The target is a 4'-phosphopantetheinyl transferase family protein from Rhizobiaceae.

Target sequence: MGCILTQKADCGLDVEQIGRVDYRHLVPTVLAPEERSALLGLAEADRPDRFCEIWTLKEAYLKGRGLGISYPIRNISFSGFDGNRRCRVVGDERDDGSTWHFWSRPFAGAYSAAAAVRTQRDDVKFSATFIKDLP

Starting nanobody, numbered sequentially along the chain: DVQLVESGGGLVQAGGSLGLSCAASGTIYNTYAMGWYRQAPGKQREMVATSYVNGTTNYADSAKGRFTISRDNAKNTVYLQMNSLKPEDTAVYYCNYIRYSSSSSLTLYWGQGTQVTVSS

Predicted starting complex, target first:
């Protein structure tokens, strides 16, 4: 899976296996307060999938920004999971997340995938192509 | 791999103070955070305080204003100063180390824990 670039747009992509890490111990250290509250409002059966979706969205954003491992992930807050995913970044004067567009979905039964692109355009479309066999 | 060695637990009266420390050794790289969790009998392990690699901190509501996390990066050591202790702070306190793995995911390491008992 790759990132679709429009000319000068920054972009990032992440894919993660749902449930690979026990999310419960990571929630307080990696989720923003709003994300934690929203996650705990879900039925328990839905929480692993949503955590993985949030995680891949955060990683896609970080990759698109070119940020290193020291960036405080819980300062990035995702919302809009029943519509357009969007993020808000607390305490970052260079980027508050509002110029980014996001895509996420489950795939291959057990994974979550997410993409992020920075653009002022409001007609962004995402397309995914899966490559199953490689030489 | 990563080893975490805690010290500083013990018995203290309500209103008292304790300092905990934890030294990390082994494959210490790509650090995201170090911190403290605790587990009281019959309860789930909960975060108490986290020190992120960028110097910021996060505290559980029950710890704010009473507990202070600090870190010595040269020694890979994290500290928890606990003041104004209450009986409900009684728990096993676990050191926690979180780092990125090579695949853009986090790996958690735990110490063996140190008992803190606060008598009324």
């Amino acid at each position: 899976m790759g990132c679709i670039l429009t000319q000068k747009a920054d972009c990032g992509l992440d894919v993660e296996q749902i449930g690979r890490v026990d999310y419960r111990h990571l929630v307080p250290t990696v989720l923003a307060p709003e994300e934690r509250s929203a996650l705990l409002g879900l039925a328990e059966a839905d929480r692993p999938d949503r955590f993985c979706e949030i995680w891949t969205l955060k990683e896609a954003y970080l990759k698109g920004r070119g940020l290193g491992i020291s960036y405080p992930i819980r300062n990035i807050s995702f919302s809009g999971f029943d519509g357009n995913r969007r993020c808000r970044v607390v305490g970052d004067e260079r980027d508050d997340g509002s110029t980014w567009h996001f895509w996420s979905r489950p795939f291959a039964g057990a994974y979550s995938a997410a993409a992020a692109v920075r653009t002022q355009r409001d007609d962004v479309k995402f397309s995914a192509t899966f490559i199953k066999d490689l030489p | 791999d990563v080893q975490l060695v805690e010290s500083g637990g013990g018995l203290v009266q309500a209103g008292g103070s304790l300092g905990l420390s934890c030294a990390a050794s082994g494959t210490i790289y790509n650090t995201y955070a170090m911190g403290w969790y605790r587990q009281a009998p019959g309860k789930q392990r909960e975060m108490v305080a986290t020190s992120y690699v960028n110097g910021t901190t996060n505290y559980a509501d029950s710890a704010k204003g009473r507990f202070t996390i600090s870190r010595d990066n040269a020694k890979n050591t994290v500290y928890l100063q606990m003041n104004s202790l209450k009986p409900e702070d009684t728990a096993v306190y676990y050191c926690n180390y979180i780092r990125y793995s090579s695949s853009s995911s986090l790996t958690l390491y735990w110490g063996q824990g140190t008992q803190v008992t606060v008598s009324s």

All structures and binding outcomes here were computed by a prediction model, and none were measured.

The first candidate made the change Y100F in the binder's CDR3 loop, where Tyr100 lay against the target's Trp55 and Ile69 and hydrogen-bonded to its Glu59. The predicted consequence for complex formation was a large loss. The model could no longer place the binder reliably. Phenylalanine lacks only the hydroxyl, so the bond to the glutamate was probably an anchor.

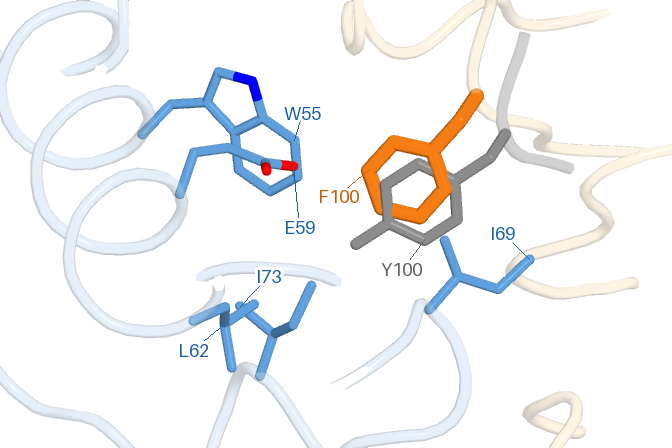
Y100F beside the target's Trp55, Glu59 and Ile69, with the old side chain gray, the new one orange and target residues blue. Only one of the repeated predictions is pictured each time, with dashes for its possible hydrogen bonds; the text follows the consensus of the predictions, so the two can differ.

S105G removed a CDR3 side chain at a position that hydrogen-bonded to the target's Arg20. The change helped predicted binding and was kept. Gly105 only grazed the target, but the binder's Ser104 backbone took up a bond to Arg20, and its Tyr100 settled against Glu59. Glycine's flexibility may have let the loop fit more comfortably.

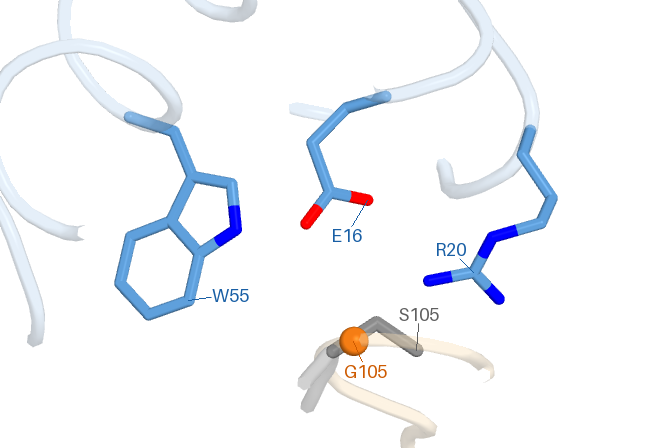
S105G with the target's Glu16, Arg20 and Trp55.

Next came V53A and N54G in CDR2, with I98V in CDR3. Val53 touched the target's Ser70, Asn54 bonded to that serine's backbone, and Ile98 rested on the target's Leu26 and Thr29. This variant was predicted to bind worse. Ala53 met Ile69 instead, Gly54 hardly reached Ser70, and Val98 kept only Leu26. Trimming all three perhaps gave up too much contact, though no single change could be blamed.

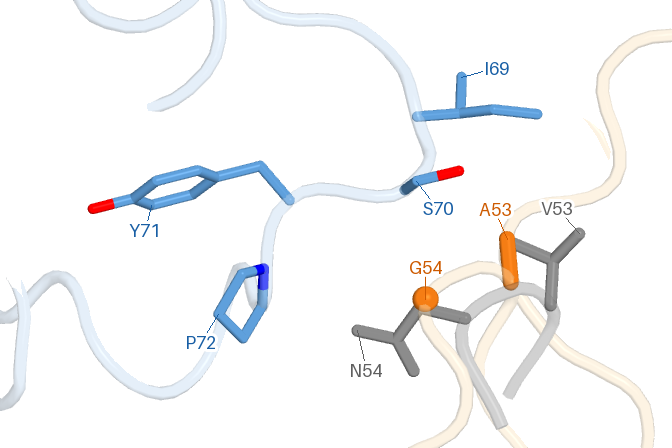
V53A and N54G near the target's Ile69 and Ser70.

I98V returned alongside Y29D and Y32F in CDR1. The binder's Tyr29 had no lasting contact, its Tyr32 touched the target's Ile73 and bonded to the Thr29 backbone, and its Ile98 met Leu26 and Thr29. Predicted affinity improved, and all three changes were carried forward. Phe32 nestled among Thr29, Ile69 and Ile73, while Asp29 stayed clear of the target and Val98 touched only Leu26. The binder's Thr107 also gained a bond to Arg20. A nonpolar ring plausibly suited the greasy patch, but the credit could not be divided.

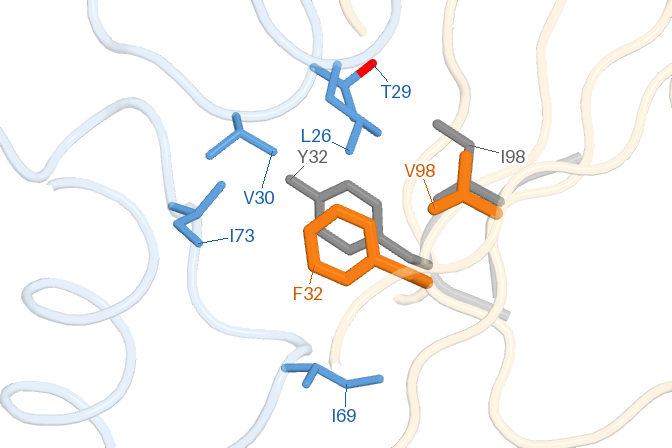
Y32F and I98V with the target's Leu26, Thr29, Ile69 and Ile73.

The following candidate paired T31M with N54G. The binder's Thr31 just brushed the target's Ile69, and Asn54 still bonded to the Ser70 backbone. The pair likely made a tighter binder, according to the model, and joined the best design so far. Both new residues made only faint contact, although the binder's Asn58 regained its contact with the target's Arg74. The contacts did little to explain the gain.

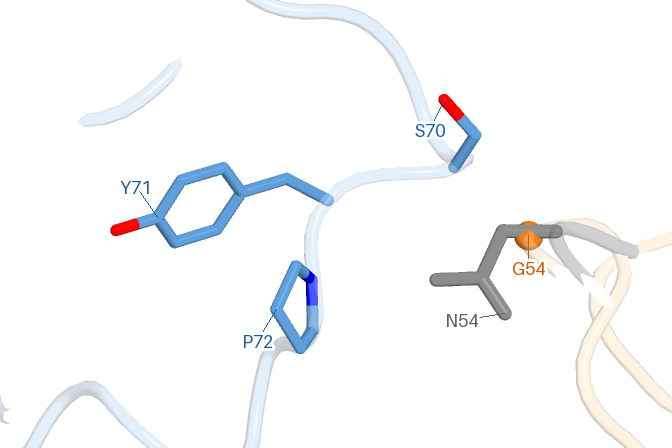
N54G beside the target's Ser70, Tyr71 and Pro72.

Y52T and L108Y altered CDR2 and CDR3 together. Tyr52 lay on the target's Thr29 and bonded to its backbone, while Leu108 covered the target's Val21, His25 and Leu26. With these changes, the binder was predicted to grip far worse. Thr52 lost touch with the target, probably being too short. Tyr108 found the Asp22 backbone but let go of Leu26, and the binder's framework Tyr37 lost a hydrogen bond to Thr29. Either change could have been responsible.

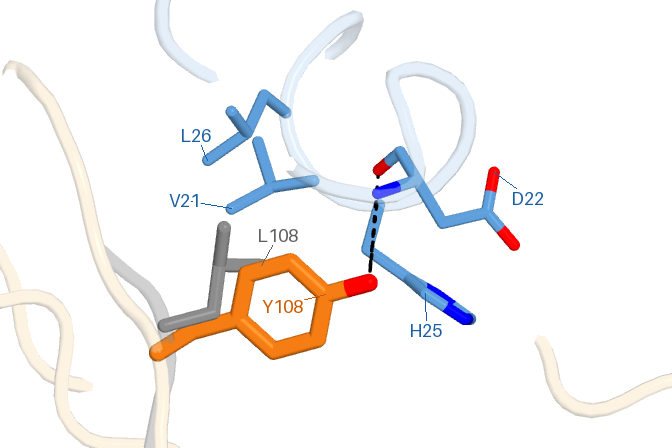
L108Y with the target's Val21, Asp22, His25 and Leu26.

Another CDR3 candidate combined S104A and L108Q. Ser104 held the target's Arg20 through its backbone, and Leu108 sat on Val21, His25 and Leu26. Modelled complex formation suffered a large loss. Ala104 scarcely met Arg20, while Gln108 bonded to the Asp22 backbone and kept Leu26 but left Val21 and His25. A new hydrogen bond may have been poor payment for lost nonpolar packing.

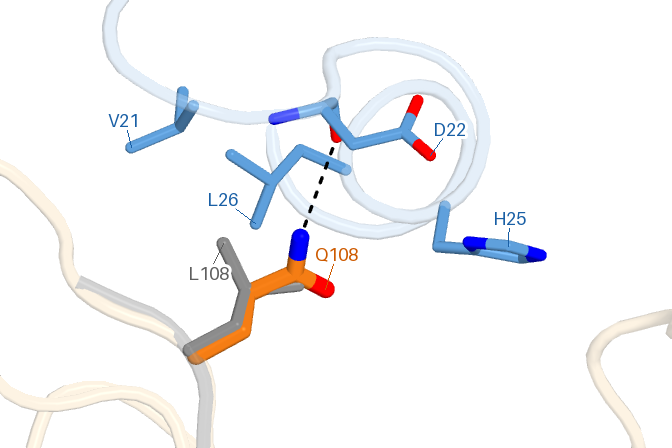
L108Q with the target's Val21, Asp22, His25 and Leu26.

M31V and F32R changed neighbors in CDR1, where Met31 skimmed the target's Ile69 and Phe32 filled the space by Thr29, Ile69 and Ile73. The pair badly hurt predicted binding. No dependable arrangement of the complex emerged. Arginine was the likelier culprit, since burying a charge among isoleucines is costly, but it was not tested alone.

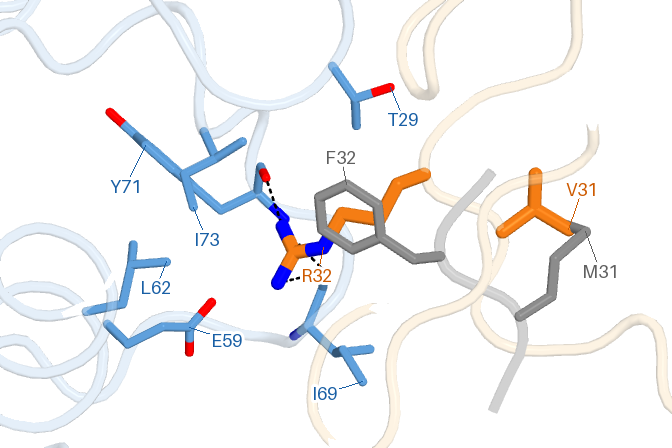
M31V and F32R near the target's Thr29, Ile69 and Ile73.

M31L came with L106V. Met31 had only its light touch on the target's Ile69, whereas Leu106 in CDR3 leaned on Leu26 and Trp55 and bonded to Arg20 through its backbone. The model expected this variant to bind worse. Leu31 remained marginal. Val106 kept the nonpolar partners and added Val21 but lost the Arg20 bond, so its shorter, branched side chain may have shifted the loop.

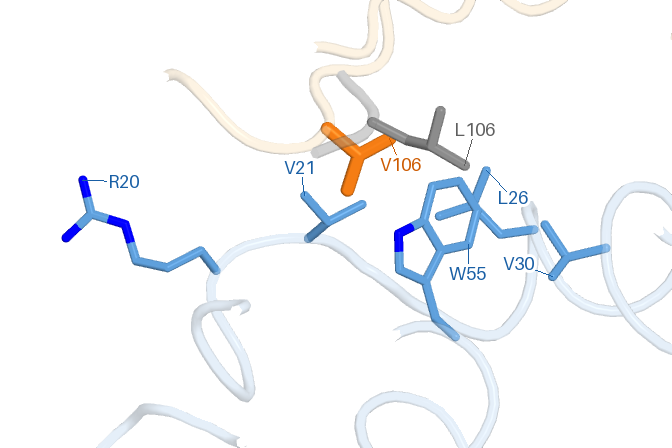
L106V with the target's Arg20, Val21, Leu26 and Trp55.

A33T enlarged a CDR1 residue that only just reached the target's Thr29. Predicted affinity worsened sharply. Thr33 made firmer contact with Thr29, but the binder's Phe32 lost both Thr29 and Ile73, and its Tyr37 lost the bond to Thr29. The extra bulk seems to have wedged more useful neighbors away.

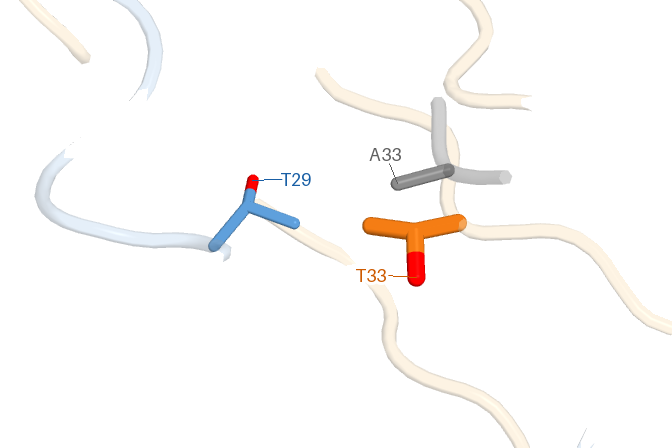
A33T beside the target's Thr29.

L106Q put an amide in place of the binder leucine that rested on the target's Leu26 and Trp55 and made a backbone bond to Arg20. The prediction was for a much looser binder. The model found no convincing way to dock it. Glutamine probably gave up favorable interactions with water while gaining little from this hydrophobic surface.

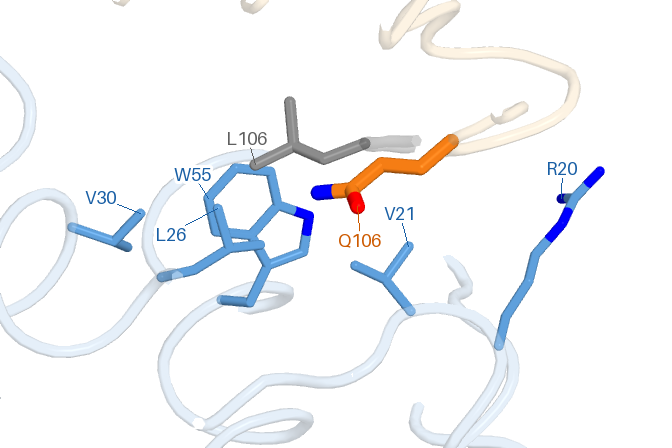
L106Q with the target's Arg20, Leu26 and Trp55.

F32M swapped the binder's ring beside the target's Thr29, Ile69 and Ile73 for a flexible nonpolar chain. The modelled grip on the target weakened. Met32 retained only Ile73, and the binder's Tyr37 again lost its bond to Thr29. Being hydrophobic was apparently not enough, and a broad, flat ring may span this patch better.

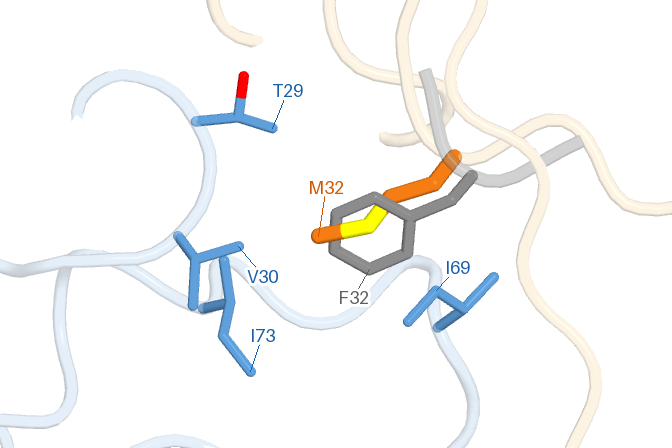
F32M with the target's Thr29, Ile69 and Ile73.

F32L was then tried with N58W. Phe32 had the same partners as before, while Asn58 in CDR2 hydrogen-bonded to the target's Arg74 and Pro28 backbone. The computed effect on complex formation was a large loss. The binder's position became too uncertain to read contacts from. Leucine may have underfilled the ring's site, or tryptophan may have crowded out the asparagine's polar interactions.

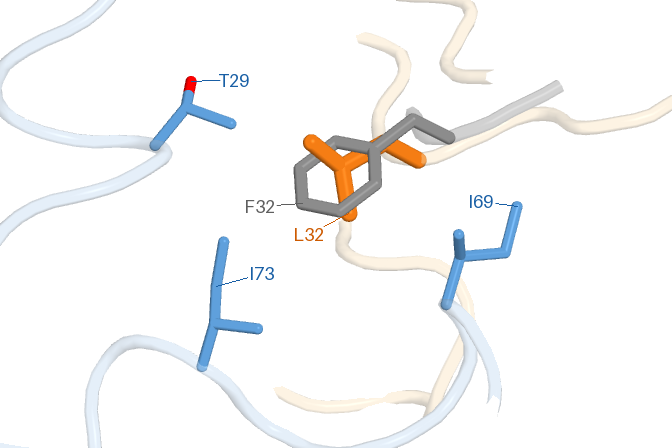
F32L with the target's Thr29, Ile69 and Ile73.

S104A was evaluated alone, at the binder position whose backbone bonded to the target's Arg20. It neither helped nor hurt predicted binding, and was not kept. Ala104 made the same bond, which needs no serine hydroxyl. That pointed to L108Q as the main cause of the earlier loss when the two were combined.

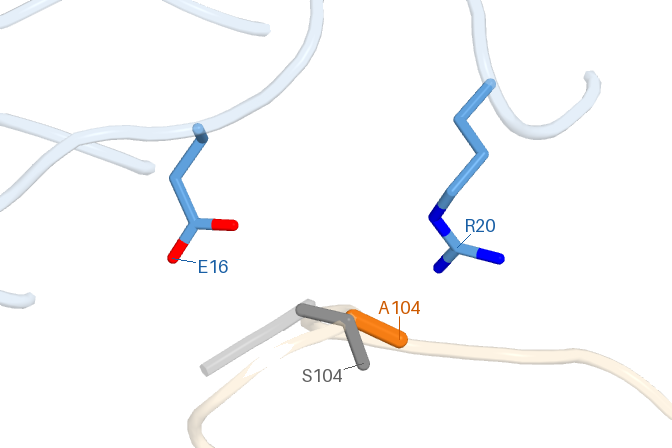
S104A with the target's Glu16 and Arg20.

Y100W, S102A and L106N reworked CDR3. Tyr100 bonded to the target's Glu59 and lay against Trp55 and Ile69, Ser102 grazed Lys63, and Leu106 engaged Arg20, Leu26 and Trp55. This variant was expected to bind far worse. No trustworthy complex was produced. The changes were not separated, but losing the tyrosine hydroxyl and making position 106 polar each echoed an earlier setback.

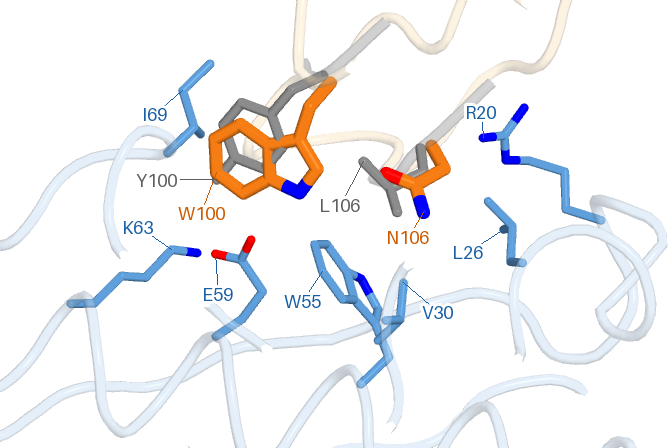
Y100W and L106N laid onto the earlier design's pose, with the target's Leu26, Trp55, Glu59 and Ile69.

V53P was paired with V98I, a return to the starting residue. The binder's Val53 touched the target's Ile69 and Ser70, and its Val98 by now hardly met Leu26. Predicted affinity was about the same, and the best design so far stood. Ile98 recovered Leu26 and Thr29, while Pro53 kept only a glancing contact with Ser70. The effects may have cancelled, or both may have been small.

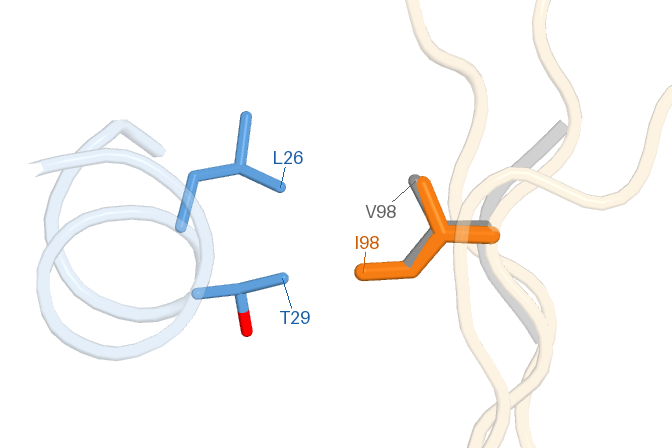
V98I with the target's Leu26 and Thr29.

Y52I and V53W changed adjacent CDR2 residues. Tyr52 bonded to the target's Thr29 backbone, and Val53 sat against Ile69 and Ser70. Together they gave a much looser predicted binder. Ile52 still touched Thr29 but had no hydroxyl to bond with, Trp53 kept only Ser70, and the binder's Tyr37 lost its Thr29 bond. As with Y52T, the missing tyrosine was a suspect, though the bulky tryptophan could have contributed.

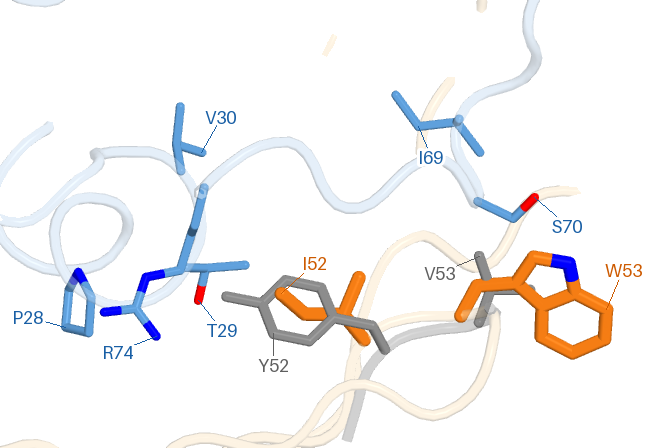
Y52I and V53W with the target's Thr29, Ile69 and Ser70.

G54P stiffened CDR2 at a glycine that made only slight contact with the target's Ser70. With it, the binder's predicted grip was far worse. Pro54 pressed closer to Ser70, but the binder's Val53 lost Ile69, Phe32 lost Ile73, and Tyr37 lost its bond to Thr29. Proline probably forced a loop shape that disturbed the surrounding interface.

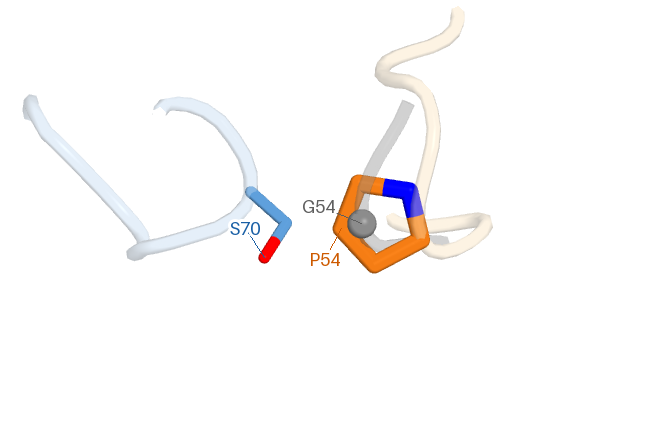
G54P beside the target's Ser70.

The best design overall carried Y29D, T31M, Y32F, N54G, I98V and S105G. It was predicted to bind far better than the starting nanobody, with moderate confidence in the modelled interface.

Final sequence: DVQLVESGGGLVQAGGSLGLSCAASGTIDNMFAMGWYRQAPGKQREMVATSYVGGTTNYADSAKGRFTISRDNAKNTVYLQMNSLKPEDTAVYYCNYVRYSSSSGLTLYWGQGTQVTVSS

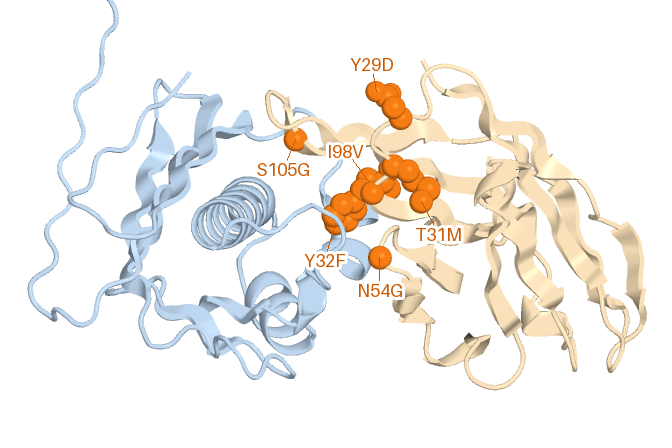
The final complex, with the target pale blue, the binder pale orange and side chains that differ from the start shown as orange spheres.

For this target, the predictions favor well-fitted nonpolar side chains supported by specific hydrogen bonds. In CDR3, they favor tyrosine at binder position 100, with its hydroxyl on the target's Glu59 and its ring against Trp55 and Ile69. They also favor leucines at 106 and 108, covering the target's Val21, His25, Leu26 and Trp55. Glycine at 105 appears to help the loop engage the target's Arg20, largely through backbone bonds, and position 104 accepts serine or alanine.

In CDR1, the predictions favor phenylalanine at 32 against the target's Ile69 and Ile73, with a small alanine at 33. In CDR2, they support keeping Tyr52 and Asn58 for bonds to the target's Thr29, Pro28 and Arg74, though neither was changed alone. The binder's framework residues Tyr37, Met47 and Trp110 complete the modelled interface along the target's His25, Pro28 and Thr29.

The predictions argue against polar or charged replacements at binder positions 32, 106 and 108, removal of the Tyr100 hydroxyl, extra bulk at 33 and proline at 54. A new contact at the changed residue was a poor guide when it came at the expense of its neighbors: every candidate that broke the bond between the binder's Tyr37 and the target's Thr29 was predicted to bind worse.